# Nanobody design against a pilus assembly protein

Target, the pilus assembly protein of Acinetobacter equi: MGVFMHNYELRIDLSDKEALYHSDMPYVLGGGLFIPSKLNVSMGEVLSIRLVLPEEEQEILLKAKVVWMSQKQNGIKPQGFGVQILGEDSIFYKAKAEKLLAGIKANARSSYTM

Starting nanobody, numbered sequentially along the chain: QVQLQESGGGLVQAGGSLRLSCAASERTFSSSIMGWFRQAPGREREFLAQISGSGGRTYYAESVKDRTTISRDNAKNTVYLEMNNLNADDTGIYFCAAGRGGVMLVNGDAHYWGQGTQVTVSS

Backbone model:
């Protein structure tokens, strides 16, 4: 896989904790995000992501690698891809996400029952 | 499957204001990024504004940010666009759009589109 120059930064607004909860992939090594997009990506591709998190006014610029892809919508799972957050951004993201989602875990692990 | 229905279009005098509504049919409306676009005759569709699912965060195209407000009422599954100080360049079809999963509409990733409502600005 050669160097891939991304012609645009992917902008993602997860400023609502519910949105972050649904996109967070805590089981991905180093932290991850599911991105329900039709953007044509390849496995292993590194993306630049401008991410807004809850309780933050400024965007956070992250590098992330595509580690999983869903090619079509299957019932409740939308088309999209999962990314692994890279480098020091992984540590920063994971710390933020754990704090932000702690209350949601207590209330919303049954998100389809709320 | 989300259905979006715009309303509030029509003839408006220059210098006046418009207020558009977009009613969504889906109960999960409050979890969706919602936004507005417009398309003038012979031109590309233009992003105007978007609002987060809770309504807590808004984004505006630079060209209209000083006279435009997006808002939502999640109890009514409705998103609104207000635009003041209209001029002839504001004539076009205004579309409501719904996103998915936090991806901003400016990326071109709108999942659902309304049919559009015509706004015509006369002098």
């Amino acid at each position: 896989m050669g160097v891939f120059m991304h012609n645009y930064e992917l902008r993602i607004d997860l400023s609502d904790k519910e949105a972050l909860y649904h996109s967070d992939m805590p089981y991905v090594l180093g932290g991850g995000l599911f991105i329900p997009s039709k953007l044509n990506v390849s496995m292993g591709e590194v993306l630049s992501i401008r991410l807004v998190l809850p309780e933050e006014e400024q965007e956070i610029l992250l590098k992330a690698k595509v580690v999983w892809m869903s090619q079509k919508q299957n019932g409740i799972k939308p088309q999209g891809f999962g990314v692994q957050i890279l480098g020091e951004d992984s540590i920063f993201y994971k710390a933020k996400a754990e704090k932000l989602l702690a209350g949601i875990k207590a209330n919303a692990r049954s998100s389809y029952t709320m | 499957q989300v259905q979006l229905q715009e309303s509030g279009g029509g003839l408006v005098q220059a210098g006046g204001s418009l207020r558009l509504s977009c009613a969504a049919s889906e109960r999960t409306f409050s979890s969706s990024i919602m936004g507005w676009f417009r398309q003038a005759p012979g031109r590309e569709r233009e992003f105007l504004a978007q609002i987060s699912g809770s309504g807590g965060r808004t984004y505006y195209a630079e060209s209209v940010k000083d006279r435009t407000t997006i808002s939502r009422d999640n109890a009514k599954n409705t998103v609104y666009l207000e635009m003041n100080n209209l001029n002839a360049d504001d004539t076009g079809i205004y579309f409501c759009a719904a996103g998915r999963g936090g991806v901003m509409l400016v990326n071109g990733d709108a999942h659902y589109w309304g049919q559009g409502t015509q706004v015509t600005v006369s002098s």

All structures and binding outcomes here come from computation, not from measurement.

## Polar contacts in CDR3 and CDR2

Step 1 edits the binder's CDR3, with proline in place of Gly102 and lysine in place of Asp109. Gly102 shares a backbone hydrogen bond with target Asp13, and Asp109 hydrogen-bonds to target Ser37. Predicted affinity is far lower than for the starting design, which remains the incumbent. No reliable pose emerges. Proline lacks an amide hydrogen and restricts the backbone, so it may disrupt the pairing, though the charge reversal could also matter.

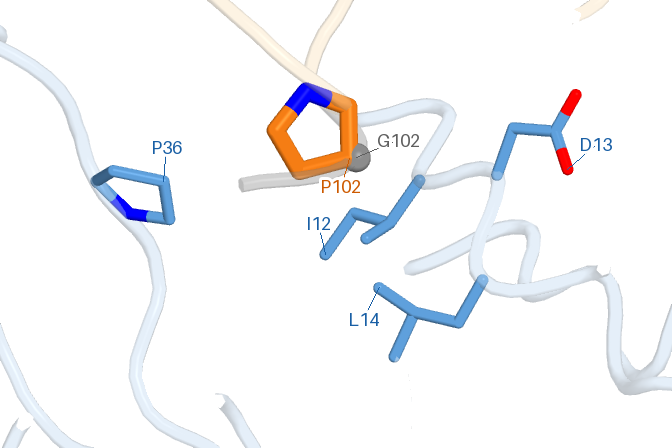
Proline in place of Gly102, with the old residue gray, the new one orange, and target Ile12, Asp13, Leu14 and Pro36 blue. Here and below, any dashes link polar atoms that lie close in one sampled model; a bond that most other predictions lack is treated as absent in the text.

Step 2 puts glycine in place of Ile33, asparagine in place of Ser52 and glycine in place of Ser54. Ile33 grazes target Asp13, Ser52 grazes target Asp13, Ser15 and Asp16, and Ser54 hydrogen-bonds to that Asp16. The result is a large predicted loss, with no settled pose. The glycines may loosen the loops, but no edit can be singled out.

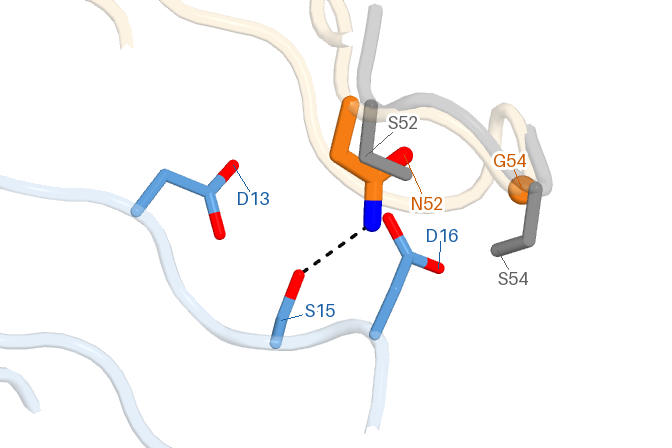
Asparagine in place of Ser52 and glycine in place of Ser54, with target Asp13, Ser15 and Asp16.

Step 3 tries serine in place of Gly99 and asparagine in place of Arg100. Gly99 has no lasting contact, while Arg100 rests against target Pro36 and Pro78 and hydrogen-bonds to target Gln73. Predicted affinity is essentially unchanged, so the incumbent stays. Ser99 finds no partner and Asn100 only brushes Pro36. New contacts may compensate: binder Val103 meets target Ile12 and Pro36, and binder His111 bonds to the Pro36 backbone.

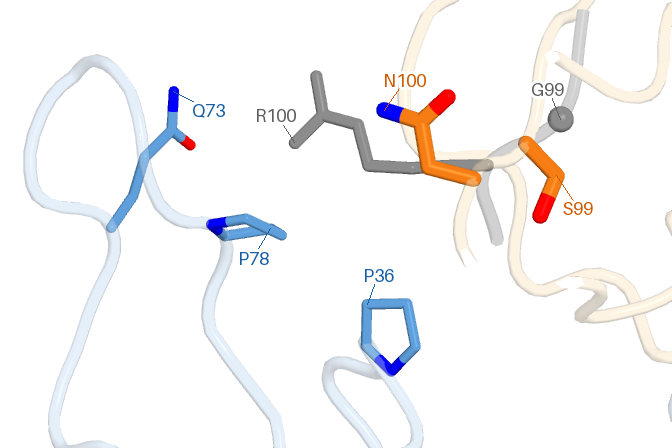
Serine in place of Gly99 and asparagine in place of Arg100, with target Pro36, Gln73 and Pro78.

Step 4 brings threonine in place of Arg57 and arginine in place of Asp109. Arg57 lies against target Val52 and bonds to the backbone of target Glu57, while Asp109 engages target Ser37. The modelled interaction gets much weaker, and the pose becomes uncertain. Threonine probably lacks arginine's reach. A positive charge at 109 again accompanies a loss, again alongside another edit.

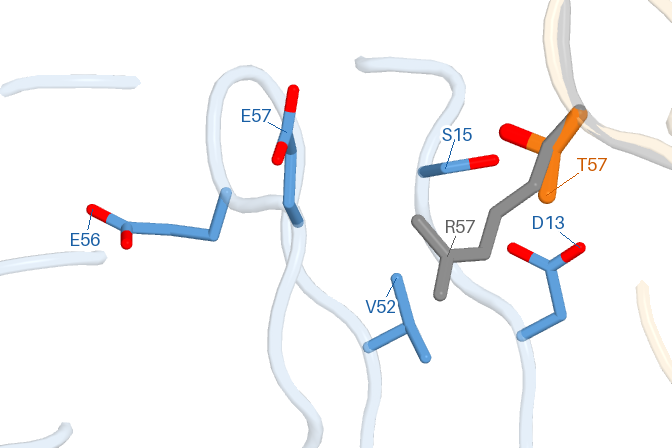
Threonine in place of Arg57, overlaid on the incumbent's pose, with target Asp13, Val52 and Glu57.

Step 5 puts arginine in place of Gly53 and glutamate in place of Ser54, both of which hydrogen-bond to target Asp16 in the incumbent. Predicted affinity is lower, and the binder has no dependable placement. Repulsion between the glutamate and Asp16 is one plausible cause.

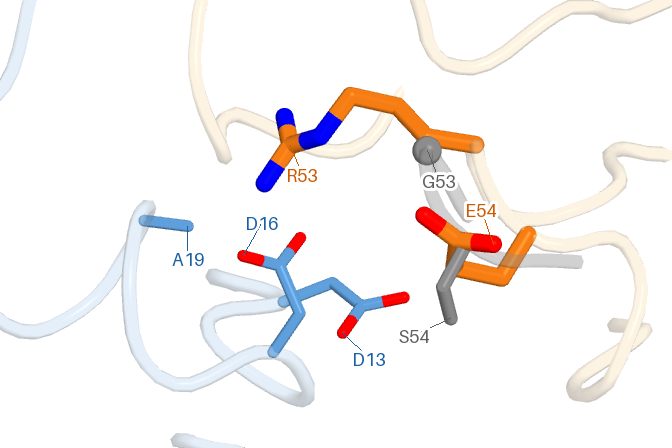
Arginine in place of Gly53 and glutamate in place of Ser54, with target Asp13, Asp16 and Ala19.

Step 6 combines asparagine in place of Ser54, the partner of target Asp16, with valine in place of Tyr59, which leans on and hydrogen-bonds to target Asp13. A large predicted loss follows, without a clear pose. Valine has neither tyrosine's length nor its hydroxyl, which may leave Asp13 less well held.

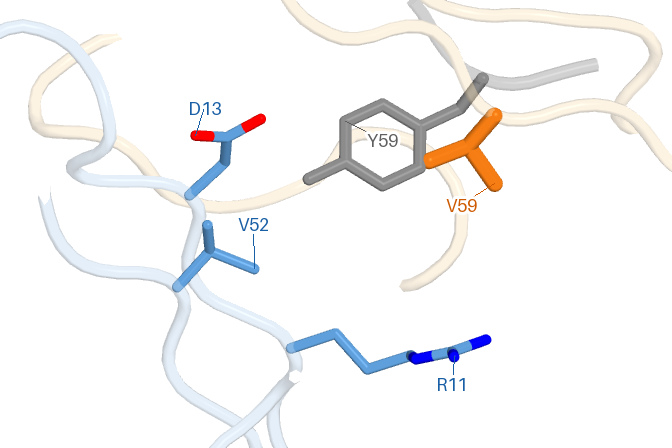
Valine in place of Tyr59, with target Arg11, Asp13 and Val52.

## The loops around target Arg11 to Ala19

Step 7 tries leucine in place of Ile33 and serine in place of Gly101. Ile33 lightly touches target Asp13, and Gly101 skims target Ile12, Leu14, Ser23 and Pro36. Predicted affinity is far lower, and no pose is well defined. Such faint contacts do not explain the result, though Gly101 may need a backbone shape that serine adopts poorly.

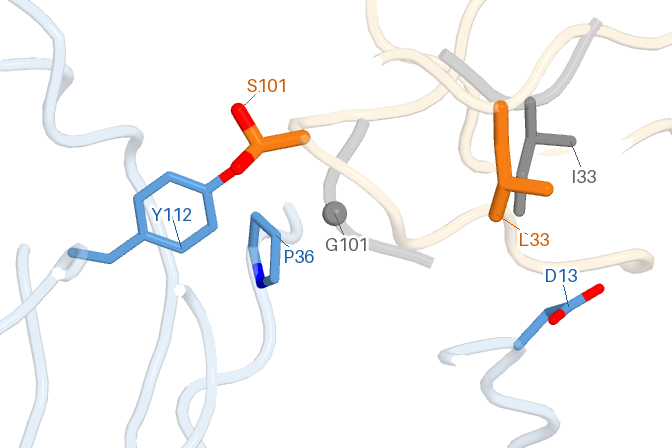
Leucine in place of Ile33 and serine in place of Gly101, with target Asp13, Pro36 and Tyr112.

Step 8 puts glycine in place of Ser54, which bonds to target Asp16, and lysine in place of Arg57, which reaches target Val52 and Glu57. The modelled interaction gets much weaker, leaving the pose unresolved. Lysine keeps the charge, so the cause may be the missing guanidinium group, the more flexible glycine, or both.

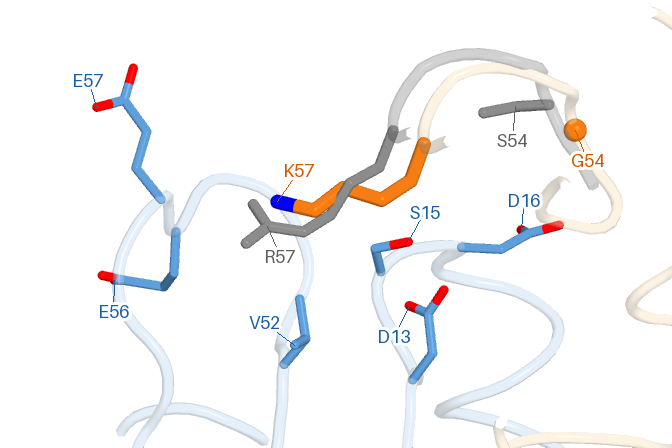
Glycine in place of Ser54 and lysine in place of Arg57, with target Asp13, Asp16, Val52 and Glu57.

Step 9 brings aspartate in place of Arg100, lysine in place of Gly102 and tyrosine in place of Met104. Arg100 covers target Pro36 and Pro78, while Gly102 and Met104 pair with the backbone of target Asp13 and Arg11, respectively. The predicted loss is large, and no trustworthy pose remains. Added bulk along the paired segment may keep CDR3 from lying against the target strand.

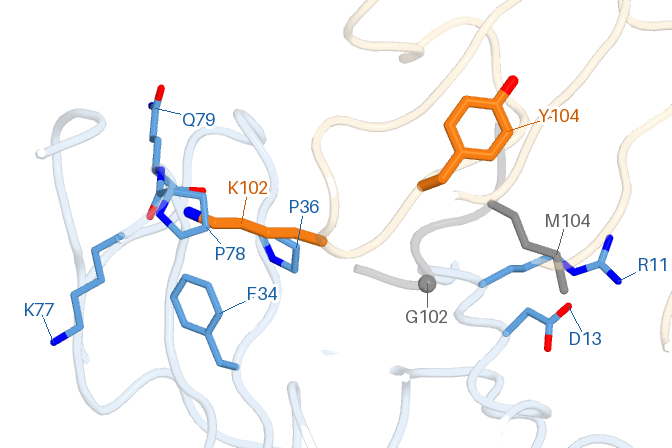
Lysine in place of Gly102 and tyrosine in place of Met104, overlaid on the incumbent's pose, with target Arg11, Asp13, Phe34 and Pro36.

Step 10 tries asparagine in place of both Ser31 and Ser52. Ser31 has no stable contact, and Ser52 only grazes target Asp13, Ser15 and Asp16. Predicted affinity is higher, and this design becomes the incumbent. Asn31 hydrogen-bonds to target Glu18 and Asn52 to target Ser15, while binder Val103 settles against target Ile12 and Pro36. The longer amides probably span gaps that serine cannot. Asn52 also appears in step 2, which suggests the glycines are the likelier problem there.

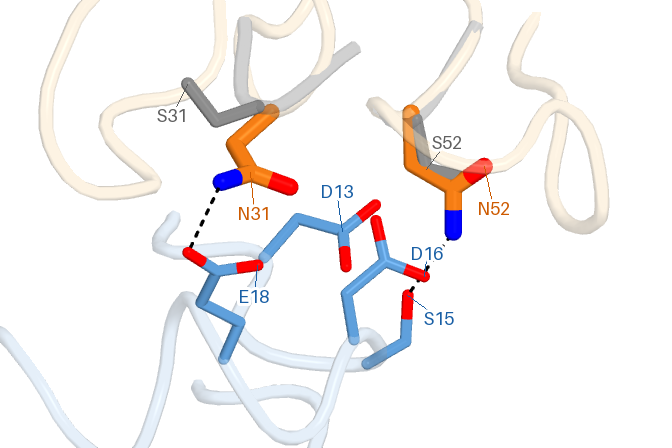
Asparagine in place of Ser31 and Ser52, with target Asp13, Ser15, Asp16 and Glu18.

## CDR3 between target Asp13 and Pro36

Step 11 puts methionine in place of Arg100, which sits on target Pro36 and Pro78, and lysine in place of Gly102, the backbone partner of target Asp13. The modelled interaction is weaker than the new incumbent's. Met100 meets target Ser37 instead, and Lys102 keeps the backbone bond while pressing on target Asp13 and Ala19. The pose shifts, and CDR2 loses its bonds to target Ser15 and Asp16 while forming others. Making room for lysine may be what displaces the binder.

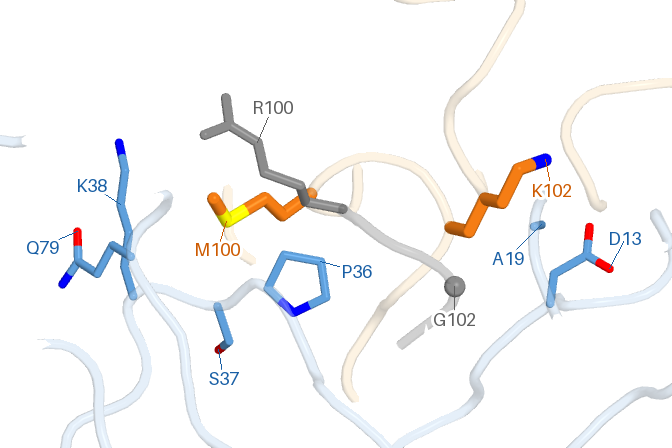
Methionine in place of Arg100 and lysine in place of Gly102, with the old binder overlaid on the new pose beside target Asp13, Ala19, Pro36 and Ser37.

Step 12 combines leucine in place of Arg100, serine in place of Met104 and tyrosine in place of His111. Arg100 contacts target Pro36 and Pro78, Met104 lies along target Arg11 to Asp13, and His111 has no consistent partner. This gives a predicted gain, and all three edits carry forward.

Tyr111 nestles against target Pro36, Ser37, Lys38, Pro78 and Gln79, with hydrogen bonds to target Lys38, Gln73 and Gln79. Leu100 preserves the proline contacts, and Ser104 keeps the backbone pairing with Arg11 despite covering less surface. Binder Arg57 trades its bond to target Glu57 for a salt bridge with target Asp13. An aromatic ring suits a proline-lined patch, so tyrosine plausibly contributes, but its share is not isolated.

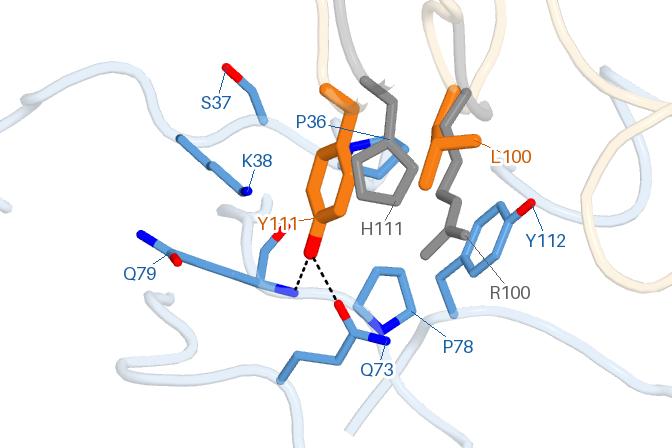
Leucine in place of Arg100 and tyrosine in place of His111, with target Pro36, Ser37, Lys38, Pro78 and Gln79.

## The acidic loop and the proline patch

Step 13 puts serine in place of Gly53 and asparagine in place of Asp109. In the incumbent, Gly53 just brushes target Asp16 and Asp109 rests on target Leu39. The modelled interaction gets stronger, and both edits are kept. Ser53 grazes target Asp16 and Ala19, and Asn109 stays on Leu39, where a neutral amide may be easier to bury than a charge.

The local contacts change too little to explain the gain clearly. Elsewhere, binder Arg27, Asn31 and Asn52 gain contacts with target Ile76, Ala19 and Asp13, respectively. Binder Ser54 loses its bonds to Asp16, which therefore seem dispensable here, and binder Tyr111 releases target Gln73.

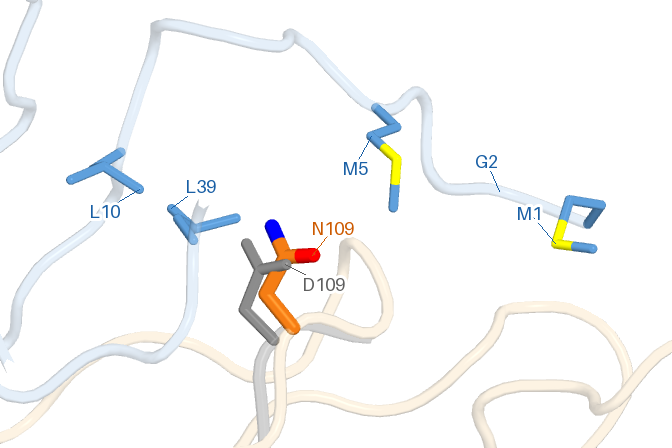
Asparagine in place of Asp109, with target Met1, Met5, Leu10 and Leu39.

Step 14 tries arginine in place of Ser53 and tyrosine in place of Arg57. Ser53 sits lightly against target Asp16 and Ala19, while Arg57 holds the salt bridge to target Asp13 and touches target Val52. Predicted affinity is lower. Arg53 forms its own salt bridge with Asp16, but Tyr57 finds no steady partner, and binder Gly101 loses a backbone bond to target Tyr112. The new bridge apparently cannot make up for these losses.

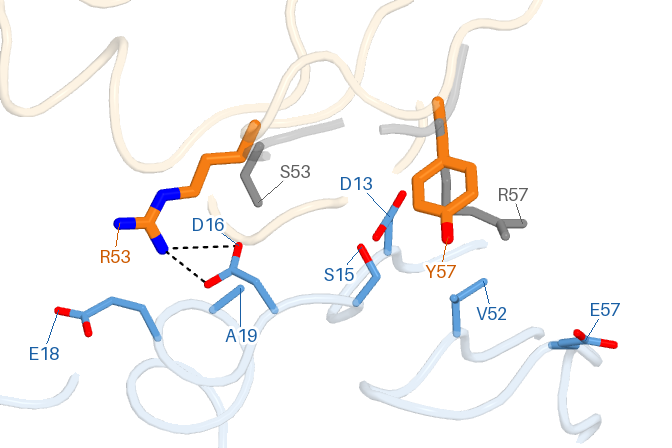
Arginine in place of Ser53 and tyrosine in place of Arg57, with target Asp13, Asp16, Ala19 and Val52.

Step 15 brings alanine in place of Asn52 and phenylalanine in place of Gly102. Asn52 hydrogen-bonds to target Asp13 and Ser15, and Gly102 pairs with the Asp13 backbone. The outcome is a large predicted loss, with no credible pose. Alanine cannot make the amide's bonds, and phenylalanine probably crowds the strand, as lysine may in step 11.

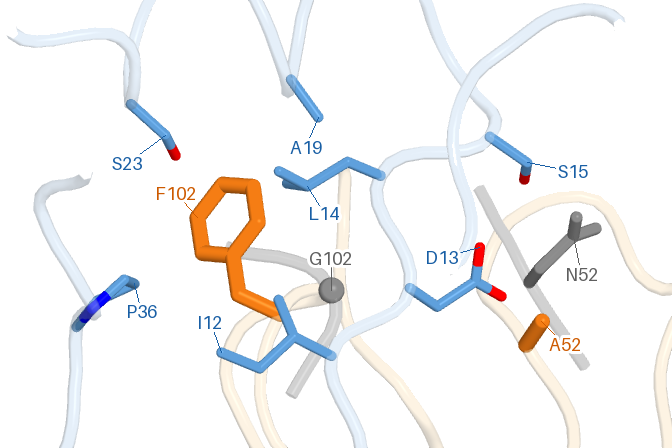
Alanine in place of Asn52 and phenylalanine in place of Gly102, with target Ile12, Asp13, Leu14 and Ser15.

Step 16 puts threonine in place of Ile33, which grazes target Asp13, and leucine in place of Tyr111, which spans target Pro36 to Lys38, Pro78 and Gln79. The modelled interaction gets weaker. Thr33 makes no lasting contact, and Leu111 touches only Ser37 and Lys38. Losing the proline packing and the hydrogen bonds is a likely cause, although threonine may contribute.

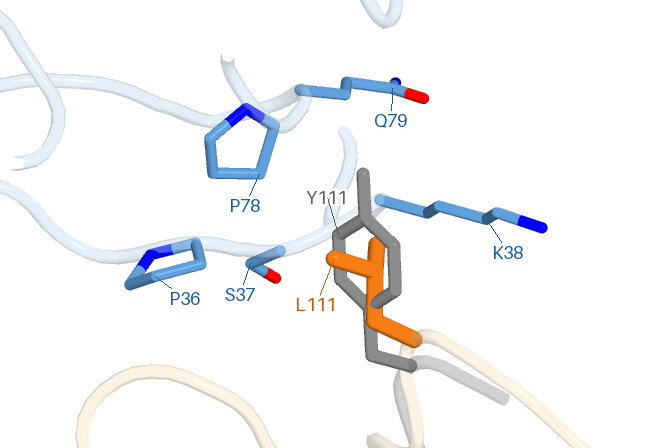
Leucine in place of Tyr111, with target Pro36, Ser37, Lys38, Pro78 and Gln79.

## The whole interface

The best design is the incumbent from step 13: QVQLQESGGGLVQAGGSLRLSCAASERTFSNSIMGWFRQAPGREREFLAQINSSGGRTYYAESVKDRTTISRDNAKNTVYLEMNNLNADDTGIYFCAAGLGGVSLVNGNAYYWGQGTQVTVSS

It carries Asn31, Asn52, Ser53, Leu100, Ser104, Asn109 and Tyr111. Its predicted affinity is far higher than the starting design's, and its interface is modelled with confidence.

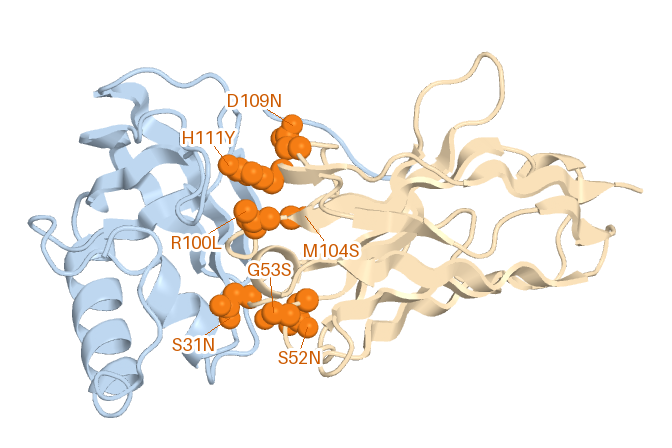
The final complex, with the target pale blue, the binder pale orange and the side chains that differ from the start as orange spheres.

The predictions favor a binder whose CDR3 backbone pairs with target Asp13 and Arg11 through positions 102 and 104. Glycine is preferred at 101 and 102, while serine suffices at 104. Around target Asp13 they favor an amide at binder position 52 and arginine at 57, with another amide at 31 reaching target Glu18 and Ala19. At the target's Pro36 and Pro78 patch they favor tyrosine at binder position 111 and leucine at 100, with neutral asparagine at 109 against target Leu39.

The predictions argue against proline or bulky side chains at binder position 102, positive charge at 109, and replacing Arg57. Every variant that changes binder Ile33, Ser54 or Tyr59 also shows a predicted loss, so these are best retained. Because each step combines edits, all these preferences are inferred from combinations.